# Mutating a minibinder against Immunity protein 22

The target was Immunity protein 22 from Bacillales.

Target sequence: MEKKGYVSMFIGDVSSFEELESYVMQSYTEDGDWVNSQFEKDFSIEYYDEDFLEVEFYNEPSNDLRVILKGFSYDEKIIPGFIGICGEYLDQEVNSVILLYNFAYDGTVKETNRFRFLGALPYM

Starting binder sequence: SPFVDYVLSIIKEAGPKGLYAISLLRSGLYGALANHLAKMADFVDDEEKREAYRRILRLVEEAQ

Backbone model:
Amino acid sequence: MEKKGYVSMFIGDVSSFEELESYVMQSYTEDGDWVNSQFEKDFSIEYYDEDFLEVEFYNEPSNDLRVILKGFSYDEKIIPGFIGICGEYLDQEVNSVILLYNFAYDGTVKETNRFRFLGALPYM
Amino acid sequence: SPFVDYVLSIIKEAGPKGLYAISLLRSGLYGALANHLAKMADFVDDEEKREAYRRILRLVEEAQ
Repeated sequence: MEKKGYVSMFIGDVSSFEELESYVMQSYTEDGDWVNSQFEKDFSIEYYDEDFLEVEFYNEPSNDLRVILKGFSYDEKIIPGFIGICGEYLDQEVNSVILLYNFAYDGTVKETNRFRFLGALPYM
Repeated sequence: SPFVDYVLSIIKEAGPKGLYAISLLRSGLYGALANHLAKMADFVDDEEKREAYRRILRLVEEAQ
């Protein structure tokens, strides 16, 4: 749900940046009706503010949170925060990251075949 | 279009992808894009990112 000052982190493994883009992009029908992204459907997210979505795809997969999170907004705060939850290294290499800022995911789905929710932390 | 290509190149140089900006740009929704860019300039913690968003915002406003 929307929560100012929190960021929710999801990690995954996709074949390309275009696949990641397609996964998270919302769309409209011919009649102008809004359609949730597959990402929102997978995690049962009813709404998030698209302004605060950041994503990245890496050609070389990594399990190092400092590498994975470098360059994201507020990375100096969020890197130590996620290391505190997960350790410096994830249990698997990943090539994709989704960060939702001003959102604290509280749904029951923690993992799909594509993405895994790591946690929601304050970034401010 | 040369304008779209140029703005895309600036967005891609700025670091991790704000995909909404790219989507709005490709859709020609320049009013919504300007609003988004202004909001992102206020949001980010890095002065280089903030200036990149403001530079793109100026280009979009001039194209309208």

All structures and binding outcomes described here were computed, not measured.

Trial 1. The binder mutations His36Lys and Asp45Ile sharply decreased predicted affinity. In the starting design, His36 on helix 3 hydrogen-bonded to target Asp51, while the loop residue Asp45 lay against target Tyr74 and hydrogen-bonded to its backbone. The variant could not be placed reliably, so either loss may have mattered.

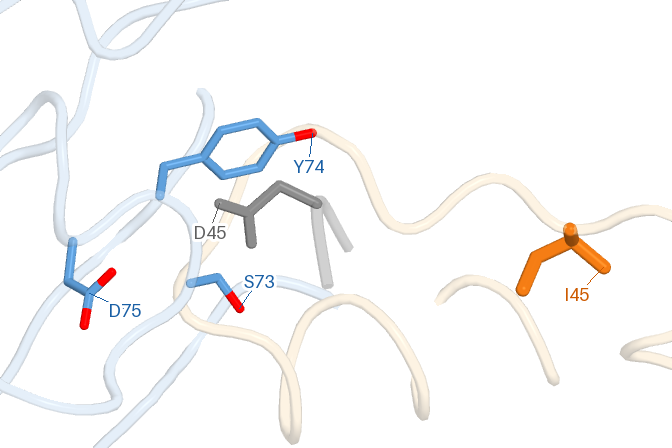
Asp45Ile overlaid on the earlier pose near target Ser73, Tyr74 and Asp75, with the old side chain gray, the new one orange and target residues blue. Throughout, dashed lines are the polar contacts of just the one model drawn; some don't hold up in repeat predictions, and the text doesn't count them.

Trial 2. With His36Ile, Lys39Met, Phe43Asn and Asp45Lys, the binder came out far behind in the prediction. On helix 3, Lys39 had formed salt bridges with target Asp49 and Asp51, and Phe43 had nestled among target Phe52, Ser73, Tyr74, Tyr101 and Tyr123. A small, polar asparagine probably suited that aromatic patch poorly, though no dependable pose emerged to show it.

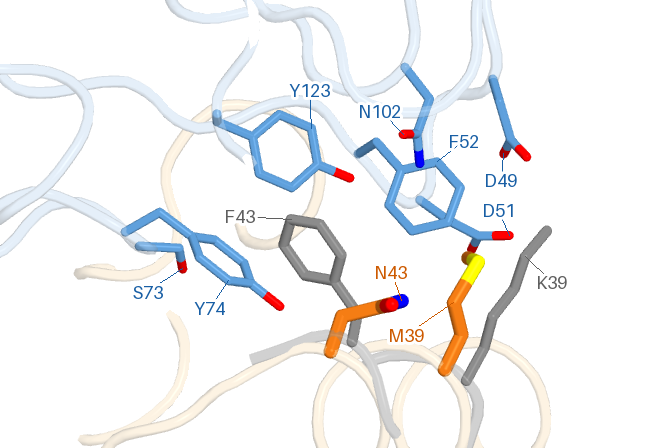
Phe43Asn and Lys39Met on the earlier pose, with target Asp49, Asp51, Phe52 and Tyr74.

Trial 3. Arg26His with Asp45Met was far inferior by the score. Arg26 on helix 2 had made a salt bridge with target Glu21, which a shorter, mostly neutral histidine would struggle to keep. Methionine could not replace Asp45's side-chain hydrogen bond either, and the binding position became uncertain.

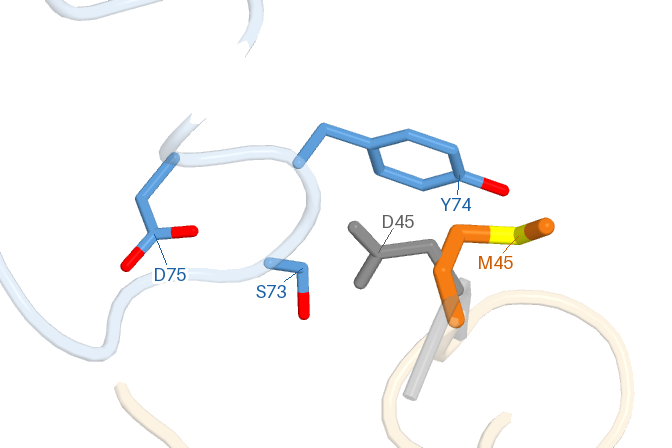
Asp45Met on the earlier pose, beside target Ser73, Tyr74 and Asp75.

Trial 4. After Tyr20Ile, Lys39Gln, Phe43Leu and Asp45Ala, computed binding went down steeply. Tyr20 on helix 2 had rested against target Glu50 and Asp51. The set removed two aromatic rings and two charges from the interface, and without a credible complex their effects could not be separated.

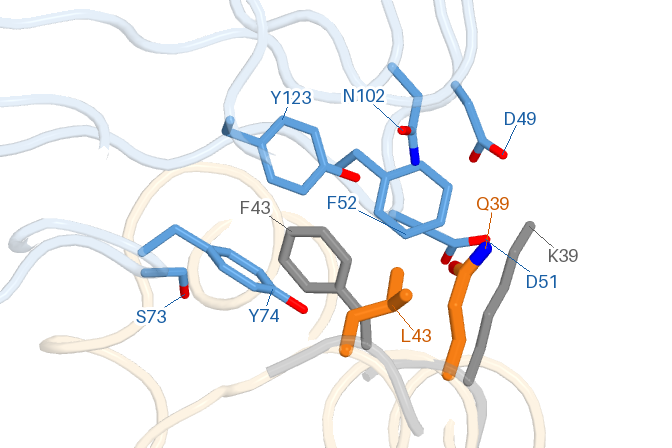
Phe43Leu and Lys39Gln on the earlier pose, near target Asp51, Phe52, Tyr74 and Tyr123.

Trial 5. Gly18Lys, His36Arg, Lys39Leu and Phe43Asn made the modelled interaction much weaker. The binder's loop residue Gly18 had only grazed target Leu53, and a lysine there may have strained the loop. Losing the Phe43 ring again was another plausible cause, but the variant had no settled pose to inspect.

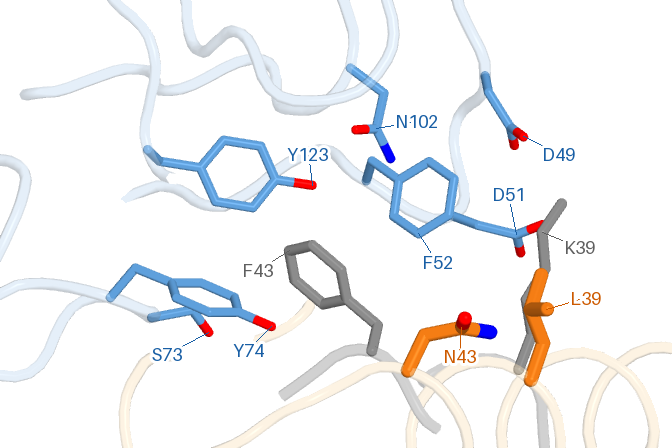
Phe43Asn and Lys39Leu on the earlier pose, near target Asp51, Phe52, Tyr74 and Tyr123.

Trial 6. Pro16Lys, Val44Tyr, Asp45Met and Lys49Met brought a large decrease in predicted affinity. In the binder's loops, Pro16 had made no lasting contact and Val44 had brushed target Ser73 and Tyr74. Lys49 on helix 4 had hydrogen-bonded to the backbone of target Gly71. Removing that bond along with Asp45's may explain why no reliable arrangement was found.

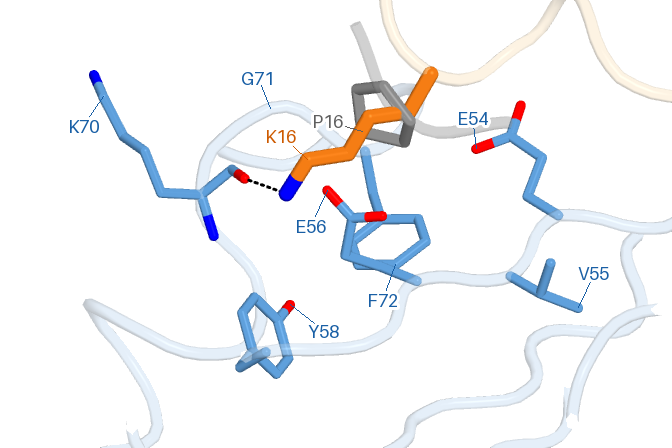
Pro16Lys with target Glu54, Val55, Glu56 and Gly71.

Trial 7. The combination of Lys17Tyr, His36Glu, Lys39Arg and Asp45Ile finished far behind the running best in the prediction. The binder's loop residue Lys17 had shared a backbone hydrogen bond with target Val55 and a salt bridge with target Glu56. Tyrosine removed that positive charge, and Glu36 may have been repelled by target Asp51, although the pose was too uncertain to tell.

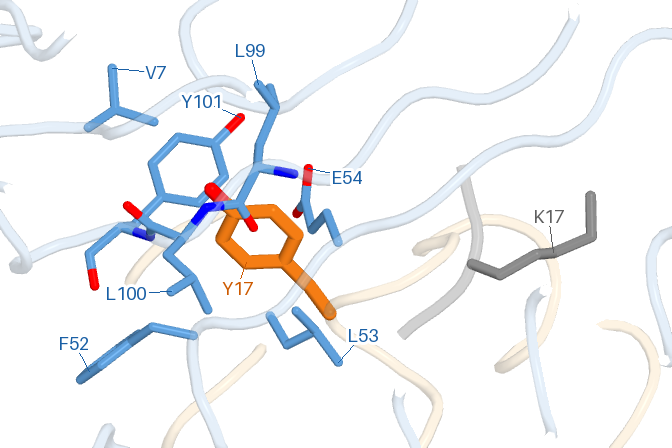
Lys17Tyr on the earlier pose, with target Phe52, Leu53, Glu54 and Tyr101.

Trial 8. Arg26Thr and Lys39Ile gave a design that was inferior by the score. Thr26 lost the salt bridge to target Glu21 and found no steady partner. The binder adopted a different pose, with Ile39 against target Glu2, Lys4 and Phe52, suggesting that the lost salt bridges had helped set its orientation.

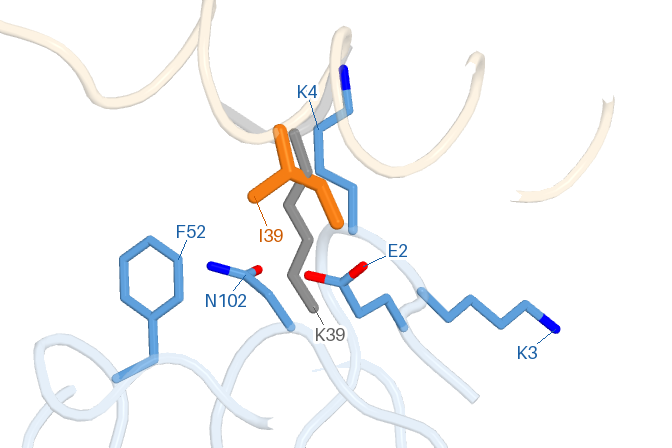
Lys39Ile with the old binder laid onto the new pose, near target Glu2, Lys4 and Phe52.

Trial 9. With Asp45Tyr and Lys49Thr, computed binding went down. Tyr45 still leaned on target Tyr74 but no longer hydrogen-bonded to its backbone, and the shorter Thr49 lost the bond to target Gly71. Packing alone apparently could not replace these polar links.

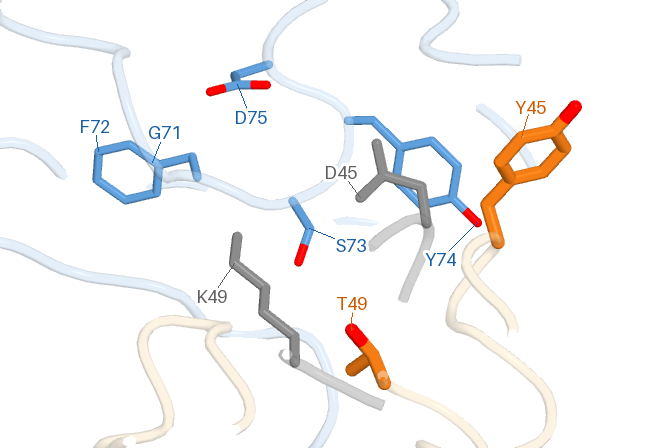
Asp45Tyr and Lys49Thr beside target Gly71, Ser73, Tyr74 and Asp75.

Trial 10. Lys17His and Lys39Glu left predicted affinity about the same. His17 kept the backbone bond to target Val55 but lost the salt bridge, while Glu39 kept its packing but faced the like charge of target Asp51. Gains elsewhere may have compensated: binder Pro16 met target Glu56, binder Leu19 reached target Val24, and binder Lys49 formed a salt bridge with target Glu54. The starting design remained the running best.

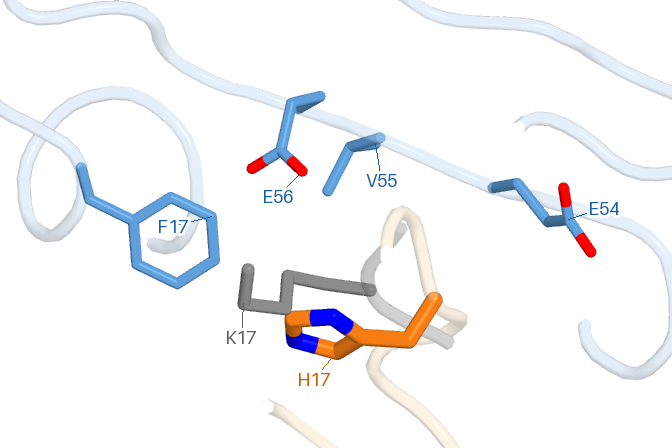
Lys17His near target Phe17, Glu54, Val55 and Glu56.

Trial 11. Under Lys39Asn and Val44Ile, the modelled interaction got weaker. Asn39 offered a hydrogen bond to target Asp51 in place of salt bridges and packing, and Ile44 only skimmed target Ser73. The disturbance seemed to spread, since binder Lys17 let go of target Val55 and Glu56, and binder Met40 left target Phe52.

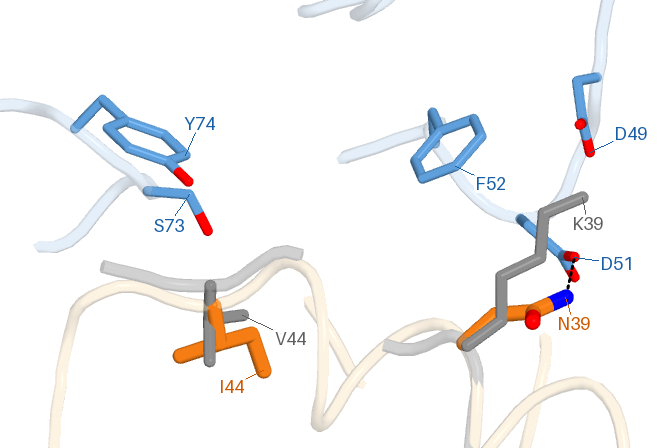
Lys39Asn and Val44Ile with target Asp49, Asp51, Phe52 and Ser73.

Trial 12. Gly18Ile, Phe43Tyr, Asp45Leu and Lys49Ala proved greatly inferior by the score. Leucine and alanine could not supply the side-chain hydrogen bonds to the target backbone at Tyr74 and Gly71, and the added hydroxyl on binder residue 43 may have crowded its aromatic neighbours. No trustworthy pose was available to check either idea.

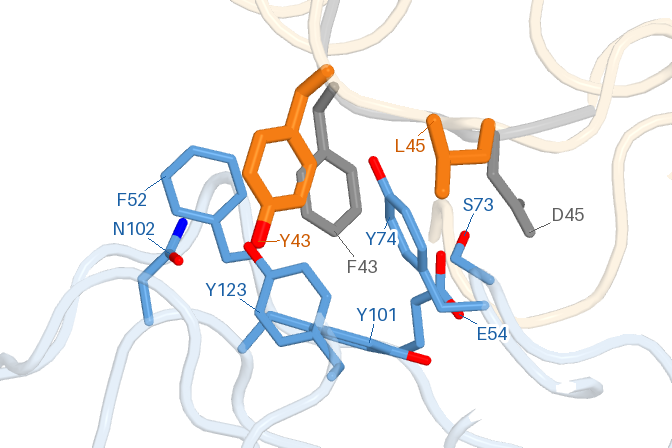
Phe43Tyr and Asp45Leu on the earlier pose, among target Phe52, Tyr74, Tyr101 and Tyr123.

Trial 13. Ser23Arg and Lys39Ile increased predicted affinity, and both were carried forward. On helix 2, Ser23 had scarcely reached target Met25. The longer Arg23 packed against it, hydrogen-bonded to the backbone of target Gln26 and formed a salt bridge with target Glu50. Ile39 gave up its predecessor's salt bridges but stayed against target Asp51 and Phe52. The new contacts suggested that arginine drove the gain, though it was not tested alone.

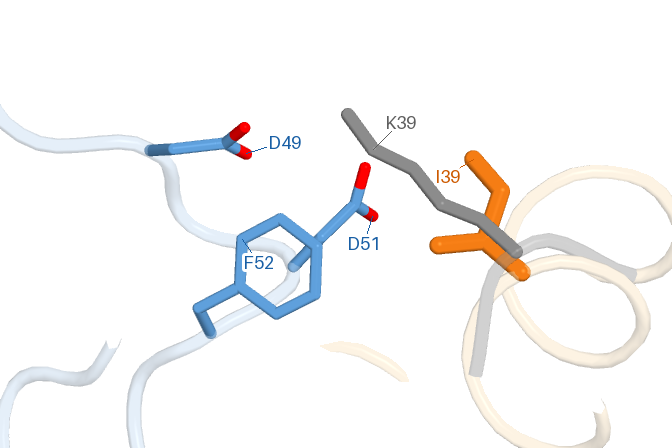
Lys39Ile beside target Asp49, Asp51 and Phe52.

Trial 14. Leu19Val, Arg26Phe, His36Glu and Asp45Glu sent computed binding far below that of the new running best. Leu19 on helix 2 had fitted against target Phe17, Glu21 and Val55, where valine may have fallen short. The set also removed the charge paired with target Glu21 and introduced an acid where histidine had bonded to target Asp51. The resulting pose was unreliable.

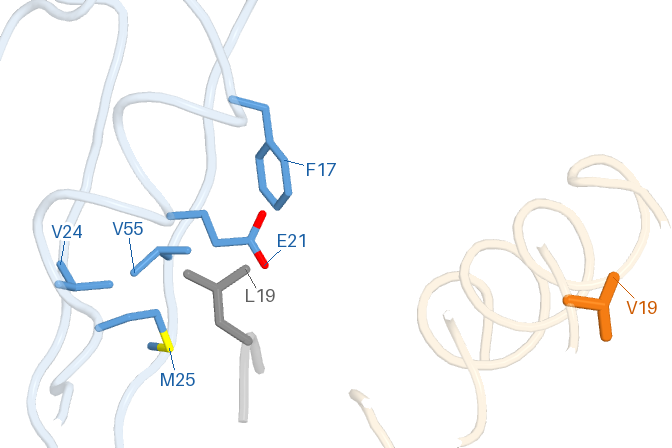
Leu19Val on the earlier pose, near target Phe17, Glu21 and Val55.

Trial 15. Phe3Leu together with Tyr20Lys came out far behind in the prediction. Phe3 on helix 1 had no regular contact with the target, while Tyr20 had lain against target Glu50. The variant gave no convincing complex, and the old contacts did not explain so large a drop.

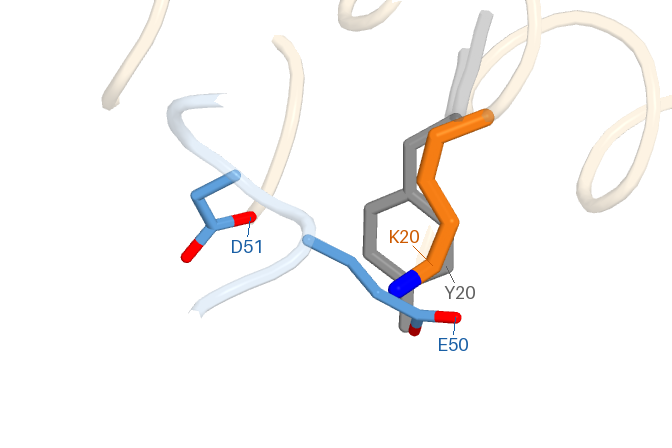
Tyr20Lys on the earlier pose, beside target Glu50 and Asp51.

Trial 16. A design with Ser9Gln, Tyr20Lys, Met40Arg and Glu51Ala was superior by the score and became the running best. Lys20 stayed against target Glu50 and added a salt bridge to target Asp51, so lysine was evidently workable here. On helix 3, Arg40 exchanged methionine's contact with target Phe52 for a hydrogen bond to the target's Asp51 backbone, plus packing and a salt bridge with target Glu54. Matching these acids probably outweighed the loss of binder Arg23's bond to target Gln26. Binder positions 9 and 51 stayed out of steady contact.

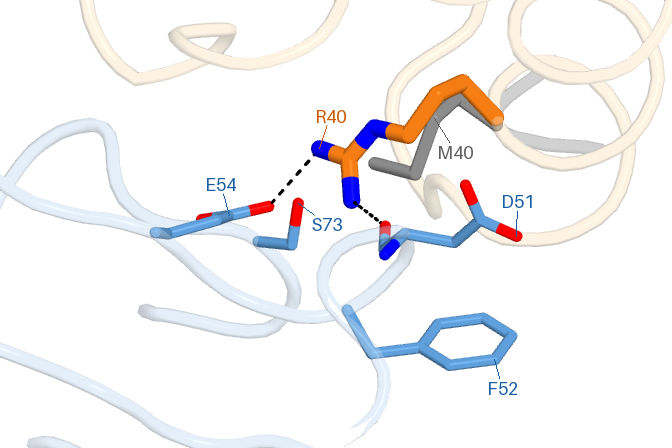
Met40Arg with target Asp51, Phe52, Glu54 and Ser73.

Trial 17. Following Pro16Ile and Arg23Lys, the modelled interaction became much weaker. Pro16 had touched target Glu56, and Arg23 had paired with target Glu50. Lysine kept the charge but lacked arginine's reach and broad hydrogen-bonding group. That may have mattered, although the uncertain pose and the accompanying loop mutation left the cause open.

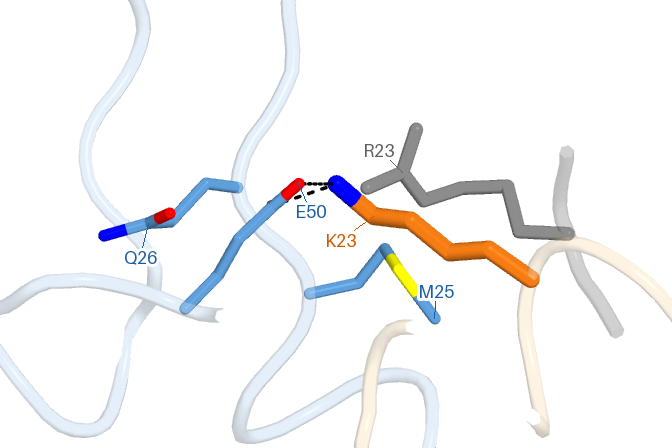
Arg23Lys near target Met25, Gln26 and Glu50.

Trial 18. With Pro16Leu and Asp46Ser, computed binding went up sharply, and both loop mutations were kept. Neither new residue held a steady target contact. Proline's contact with target Glu56 disappeared, while binder Asp45 gained packing against target Ser73. These small shifts did not explain the large gain; altered loop geometry or less negative charge near an acidic target may have contributed.

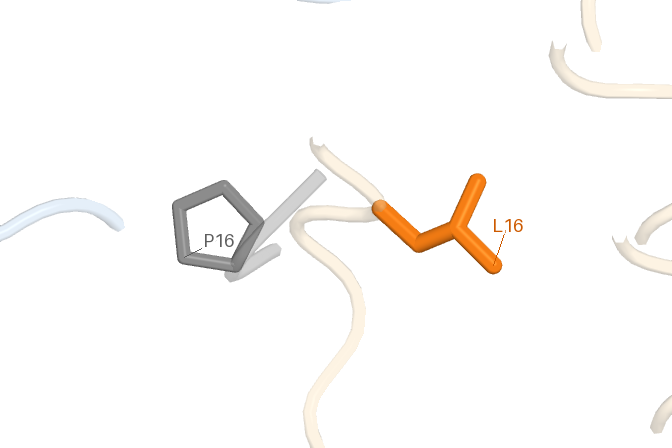
Pro16Leu with the old binder laid onto the new pose and no target residue close enough to draw.

Trial 19. Lys20Ala and His36Lys decreased predicted affinity. Ala20 still touched target Glu50 but lost the salt bridge to target Asp51. Lys36 formed salt bridges with both acids, replacing histidine's hydrogen bond. Supplying the charge from helix 3 apparently did not make up for losing the binder's Lys20 and His36 together.

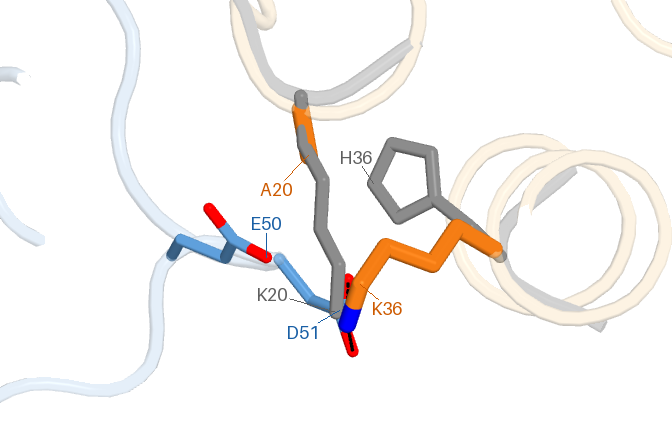
His36Lys and Lys20Ala beside target Glu50 and Asp51.

The best design overall came from trial 18 and was far ahead of the start in the prediction, with a confidently modelled interface. It carried Ser9Gln, Pro16Leu, Tyr20Lys, Ser23Arg, Lys39Ile, Met40Arg, Asp46Ser and Glu51Ala.

Final binder sequence: SPFVDYVLQIIKEAGLKGLKAIRLLRSGLYGALANHLAIRADFVDSEEKRAAYRRILRLVEEAQ

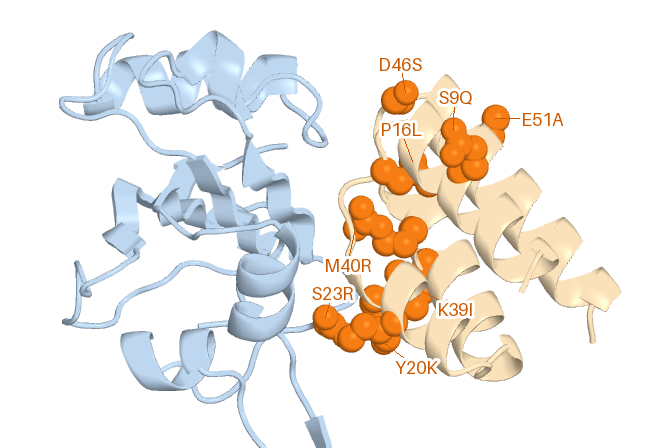
The whole final complex, with the target pale blue, the binder pale orange and side chains that differ from the start as orange spheres.

For this target, the predictions favored long, positively charged side chains facing its acids. Binder Lys17, Lys20, Arg23, Arg26 and Arg40 paired with target Glu56, Asp51, Glu50, Glu21 and Glu54, respectively. Hydrophobic packing came from binder Phe43 in the target's aromatic patch, binder Leu19 against target Phe17 and Val55, and binder Ile39, which needed no charge, against target Phe52. Binder His36 hydrogen-bonded to target Asp51, while the binder's Asp45, Lys49 and Lys17 backbone held the target's main chain. The pairing of Leu16 and Ser46 in the binder's loops was also favored, for unclear reasons.

The predictions argued against replacing binder Arg26, His36, Phe43, Asp45 or Lys49. Every variant that did so fell behind, although none changed one of them alone. That included Asp45, despite its proximity to the like charge of target Asp75. The favored designs kept these anchors and added well-placed positive charge around them.